User: The target is 3-methyl-2-oxobutanoate hydroxymethyltransferase from Bacteroidota: MKYLPIVLAFFLITSSKAQSKTESNSNLEVKQVIERFFEGFHKQDTTILKSVIYKQLQLQTINKDNNGIVQLSTTKYSNFLKSIISIPEFQEFNEKILNYTIKIDGNMANVWTDYEFWFNGQLSHCGVNSFQLIKTSDGWKIFYIVDTRRQNGCND

The starting design is an 86-residue minibinder: SKEKREKMLELIKEAFTEYPLLYFRGLLTEEILENILNKFLKIYENNKEFFTEEDAEKLKAAAEEAEDPLEWLLLVMKVFKERFFN

This is the structural model for those sequences.
Amino acid sequence: MKYLPIVLAFFLITSSKAQSKTESNSNLEVKQVIERFFEGFHKQDTTILKSVIYKQLQLQTINKDNNGIVQLSTTKYSNFLKSIISIPEFQEFNEKILNYTIKIDGNMANVWTDYEFWFNGQLSHCGVNSFQLIKTSDGWKIFYIVDTRRQNGCND
Amino acid sequence: SKEKREKMLELIKEAFTEYPLLYFRGLLTEEILENILNKFLKIYENNKEFFTEEDAEKLKAAAEEAEDPLEWLLLVMKVFKERFFN
């Protein structure tokens, strides 16, 4: 009887460490996909963008209209890609990701990012991106983004 | 002339600045989108000598092929970007 509790504690400790390492590796993989997405975005490289997207991307924004009513708008995926490549070199843009919050449940992940958007050296707006990802045989892929955008209440 | 081309490029840069700022802020209305599109088309009409026949064909195709006004503007902007900028 005295040795049974020790054996159980050893197995529990070993199992907990193995699961924690596996979760840490999955978090890193998901974060790298988001970083690769922003690399494609900033380089205006649709090949990089498509490499981290599952078939096609659904893009939505939650914002207030001119009457202050909350609206959900949708951007067509092909128009998103065209919009990025339309920006000429004399215009500089940068989405600065302030932090990542990652949640994983099996083959689904969410990434919550606070962001600032800078345009020609000036802060344009800030908000949050919420990414949804699916794990495929080729790795994690993004299938949905919804964001918020505000010009007031950004950092000082 | 050289002066005409420089004035055209200034107008193009102004139009390109207006679109991305409003788009990224989520402030593009259909009316604003149409106004920006018309600015590009007017620049083309007044400055045809700086565009190729291929550019003209692409602008005509954009008007015929676009499924929505945003796609039309984006296709027009692509022609201007490819001709004058990177």

Where do they meet?

Expert: The binder's first helix lies against target Ile87, Phe117, Phe119 and the loop from Pro88 to Gln91. Its fourth helix follows the target helix bearing Asn79, Lys82 and Ser86, while acidic binder residues face target Lys76. Every structure and binding effect here is computed, not measured.

User: With K81F as the first step, is binding tightened or loosened?

Expert: Greatly loosened, by the look of the prediction. Binder Lys81, in the fourth helix, hydrogen-bonds to the backbone of target Ile85 and rests against Ser86, Ile87 and Pro88. Phenylalanine keeps only Pro88, and binder Asn86 loses target Glu89. The bulky, rigid ring may fit poorly here.

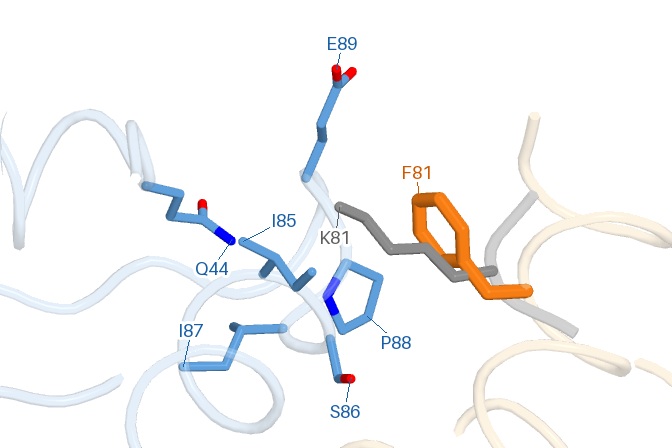
K81F beside target Ile85 to Glu89, with the old side chain gray, the new one orange and target residues blue. In every panel, a dashed line is a polar contact in that particular model; the text goes by what most predictions agree on, which may be fewer bonds.

User: Does R25K enhance binding?

Expert: No, predicted binding is essentially unaltered. In the first helix, binder Arg25 hydrogen-bonds to target Ser124 and touches Gln151. Lysine rests against Ser124 and makes a backbone hydrogen bond with target Asn63, apparently an even trade.

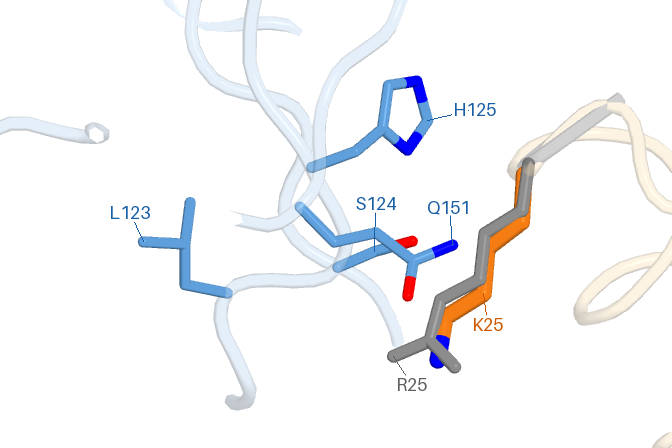
R25K near target Ser124 and Gln151.

User: If we swap in E67L, does the binder hold on any differently?

Expert: Yes, its predicted hold weakens. Glu67, in a binder loop, forms a salt bridge with target Lys76, which leucine only grazes. Binder Glu71 also loses its bridge to that lysine, and binder Asn86 its backbone bond to target Glu89. Charge pairing probably matters here.

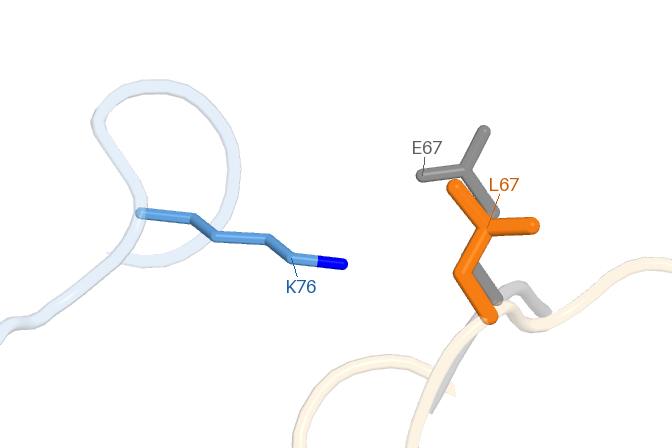
E67L opposite target Lys76.

User: Does P20F tighten or loosen binding?

Expert: It tightens predicted binding, giving a new running best. Binder Pro20, in the first helix, touches only target Phe119; phenylalanine adds Ser86, Ile87 and Pro88. Binder Phe16, Phe24 and Arg25 gain contacts too, although Glu71 loses its bridge to target Lys76. Reaching the target segment around Pro88 may help, as may removing a proline from a helix.

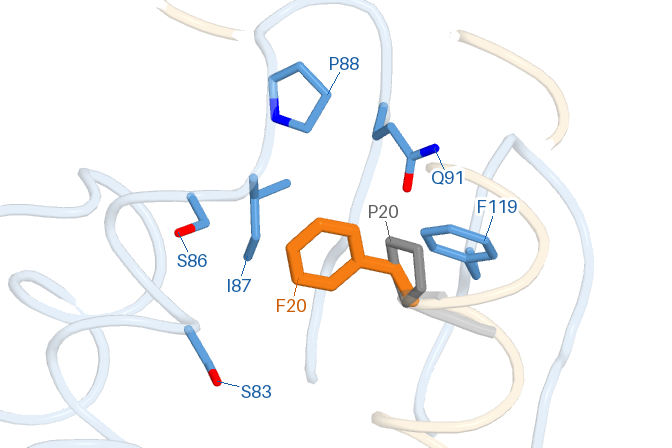
P20F among target Ser86, Ile87, Pro88 and Phe119.

User: Does following that with F20H enhance binding?

Expert: Yes, it enhances modelled binding, and His20 is carried forward. Like phenylalanine, it lies against target Ser86, Ile87 and Phe119, but it also hydrogen-bonds to Ser86 and Gln91. Binder Phe16 gains a backbone bond with target Gln91 as well. Satisfying these polar groups seems to outweigh lost contacts, including those with target Phe93 and Pro88.

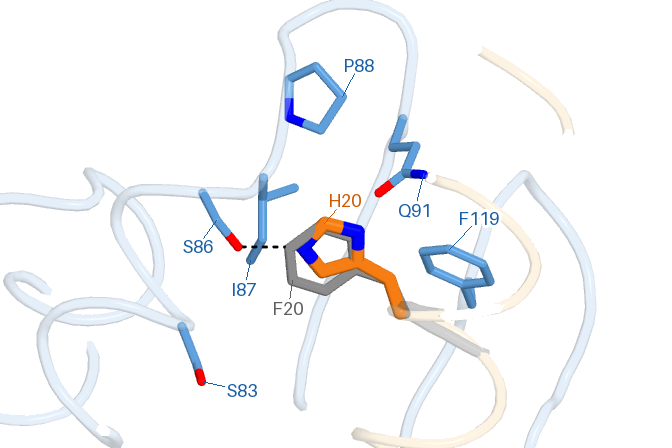
F20H beside target Ser86, Gln91 and Phe119.

User: With Y23V swapped in, is the hold any different?

Expert: Not really; it is predicted to be much as before. Binder Tyr23, in the first helix, leans on target Ser83. Valine gives that up but keeps the backbone hydrogen bond with target Arg149, suggesting the ring is dispensable.

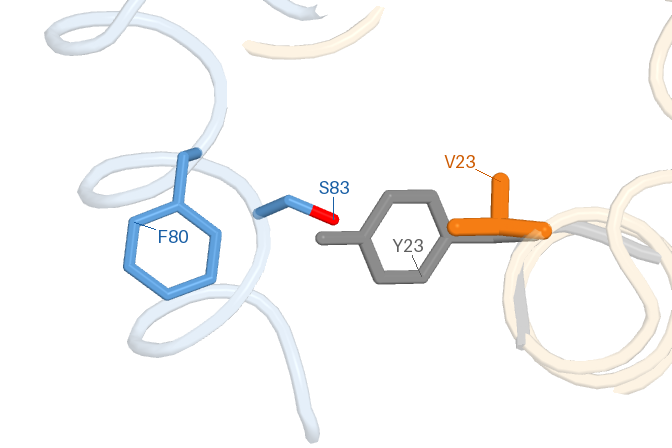
Y23V near target Phe80 and Ser83.

User: With F24Y, is binding tightened or loosened?

Expert: Seemingly neither, in the model. Either ring at binder position 24 sits against target Ile87 and Phe117, with backbone bonds to His125 and Arg149. Tyrosine trades target Phe119 for Phe41, and its hydroxyl brings no evident benefit.

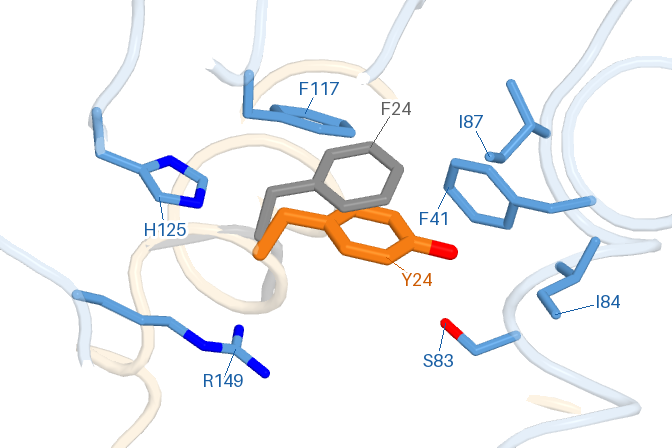
F24Y among target Phe41, Ile87 and Phe117.

User: Does L21Q+G26L enhance binding?

Expert: No, it reduces predicted binding. Binder position 21 touches target Phe119 either way. Gly26, in a binder loop, has a backbone bond with target Asn63, which leucine replaces with packing against Thr61, Asn63 and Arg149. Losing that bond or glycine's flexibility could be costly, but this step does not separate the changes.

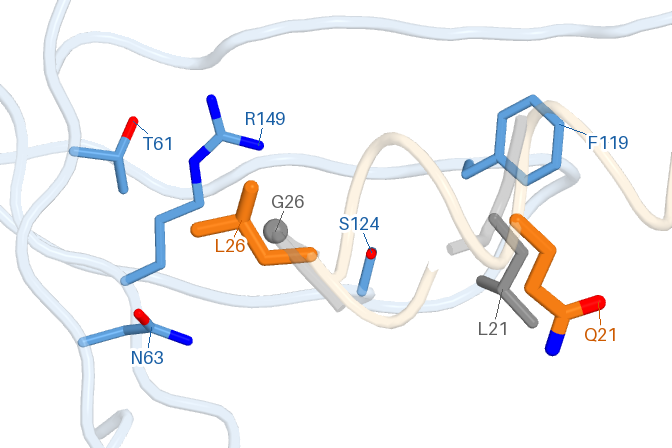
L21Q+G26L with target Thr61, Asn63, Phe119 and Arg149.

User: If we swap in H20S+K78I, does the binder hold on differently?

Expert: Yes, it is expected to hold on better, and becomes the running best. Binder Ser20 keeps the hydrogen bond to target Gln91 and the contact with Phe119, but lets go of Ser86 and Ile87. In the fourth helix, binder Lys78 has no lasting target contact, whereas isoleucine settles against target Lys82 and Ser86. Binder Tyr23 replaces Tyr19 in bonding to target Ser83, and binder Lys81 gains a bond to the backbone of target Ile87. New nonpolar packing may complement the smaller serine, though neither change can be credited alone.

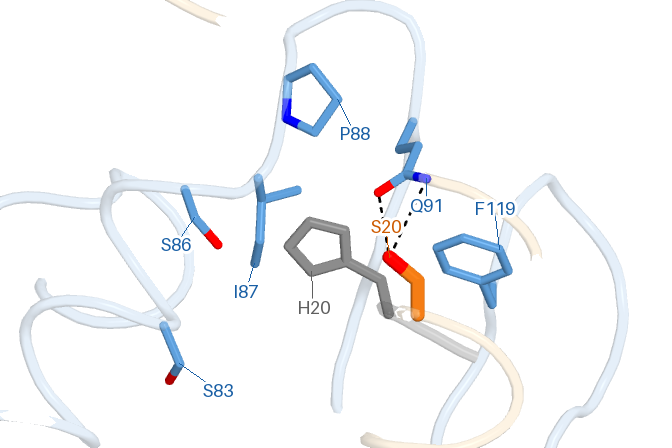
H20S near target Ser86, Gln91 and Phe119.

User: Is binding tighter or looser with D68N?

Expert: Looser, according to the prediction. Asp68, in a binder loop, pairs with target Lys76 and hydrogen-bonds to Asn79. Asparagine merely brushes Asn79, and binder Glu71 also loses its bridge to target Lys76. With size nearly unchanged, the missing charge is the likely cause.

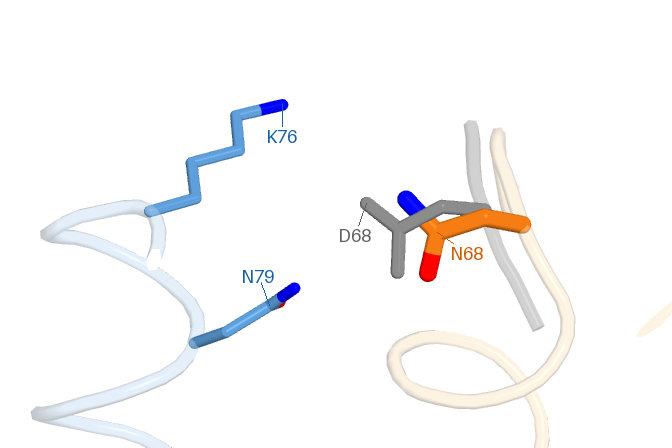
D68N facing target Lys76 and Asn79.

User: Does E71M enhance binding?

Expert: No, computed binding stays about level. Binder Glu71, in the fourth helix, forms salt bridges with target Lys76 and Lys82. Methionine instead lies along target Asn79 and Lys82, and that packing may offset the lost charge.

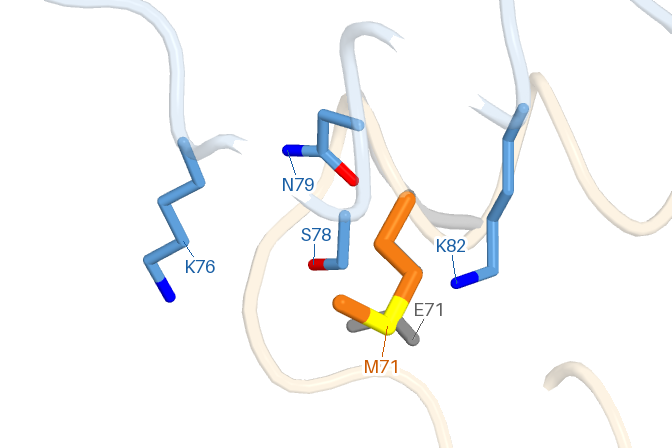
E71M beside target Lys76, Asn79 and Lys82.

User: Does swapping in K13D alter the hold?

Expert: Yes, the binder is predicted to hold less well. Both residues touch target Phe90 from the first helix, but with aspartate, binder Asn86 loses target Glu89. Repulsion from that glutamate is possible; the direct contact does not explain the drop.

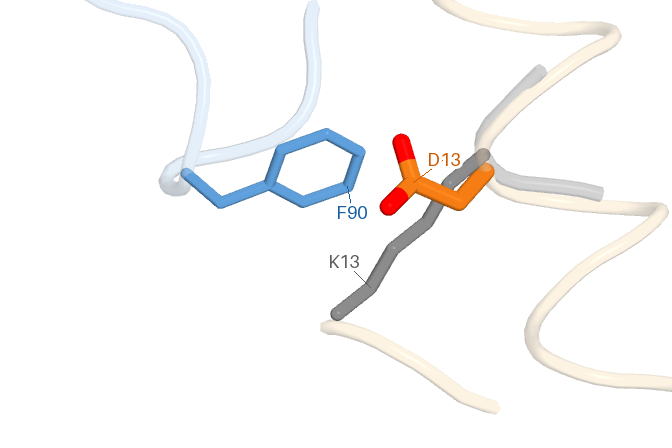
K13D next to target Phe90.

User: With E67D, is binding tightened or loosened?

Expert: Neither, as far as the prediction shows. The shorter acid keeps the salt bridge with target Lys76. Taken with the leucine result, this suggests charge matters more than length.

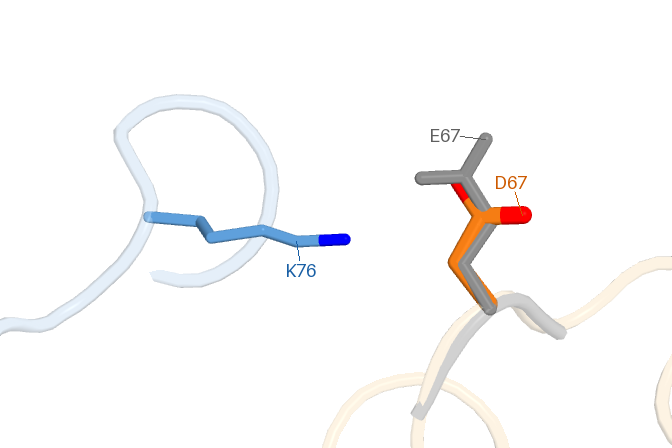
E67D opposite target Lys76.

User: Does L21E enhance binding?

Expert: No, expected binding is about the same. Glutamate rests on target Phe119 as leucine does. Tolerance of a polar residue here hints that G26L is the costlier half of L21Q+G26L, without proving it.

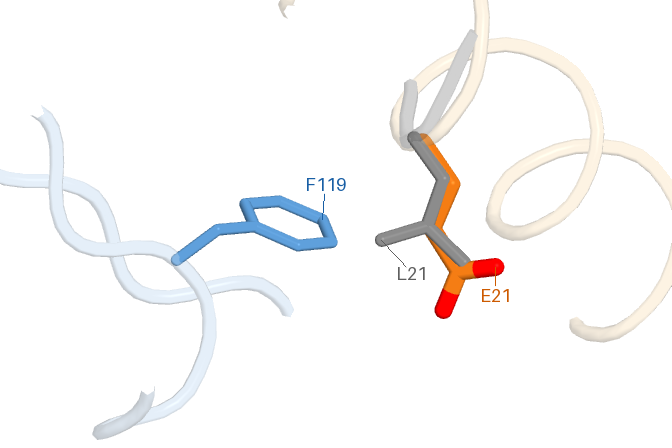
L21E beside target Phe119.

User: If we swap in K81V, is the hold any different?

Expert: Not really; the predicted hold is similar. Valine keeps contact with target Ser86 and Pro88 but loses lysine's hydrogen bonds to the Ile85 and Ile87 backbone, and binder Asn86 loses target Glu89. Similar losses accompany K81F, so ring bulk is the likelier problem there, although the two steps start from different designs.

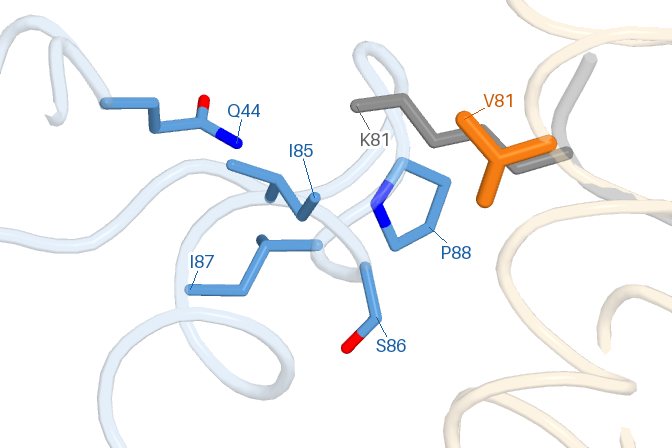
K81V near target Ile85 to Pro88.

User: Which design comes out best overall?

Expert: The one carrying P20S+K78I relative to the start, with much stronger predicted binding and a confidently modelled interface: SKEKREKMLELIKEAFTEYSLLYFRGLLTEEILENILNKFLKIYENNKEFFTEEDAEKLKAAAEEAEDPLEWLLLVMIVFKERFFN

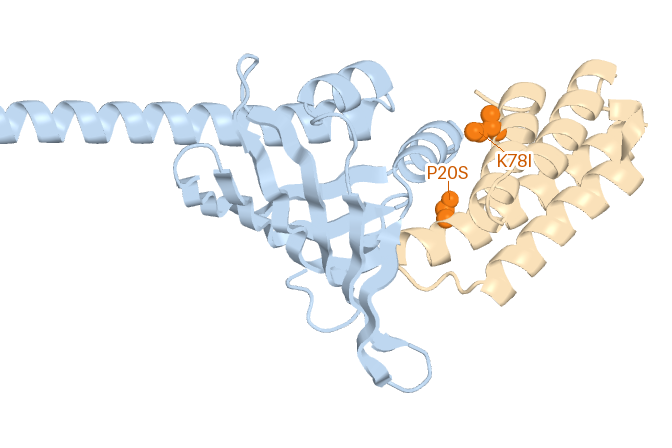
The final complex, target pale blue and binder pale orange, with the changed binder side chains Ser20 and Ile78 as orange spheres.

User: What does this target want from a binder?

Expert: On the binder's first helix, the predictions favor a polar residue at 20 that bonds to target Gln91 while touching Phe119. Either phenylalanine or tyrosine serves at binder position 24, against target Ile87 and Phe117. On the fourth helix, they favor nonpolar Ile78 against target Lys82 and Ser86, at least alongside binder Ser20. They also favor acids at binder positions 67 and 68, facing target Lys76.

Binder positions 21, 23, 25 and 71 appear more forgiving, and 81 accepts lysine or valine. The predictions disfavor phenylalanine at 81 most strongly, and also aspartate at 13, removing the charge at 67 or 68, and the pair L21Q+G26L.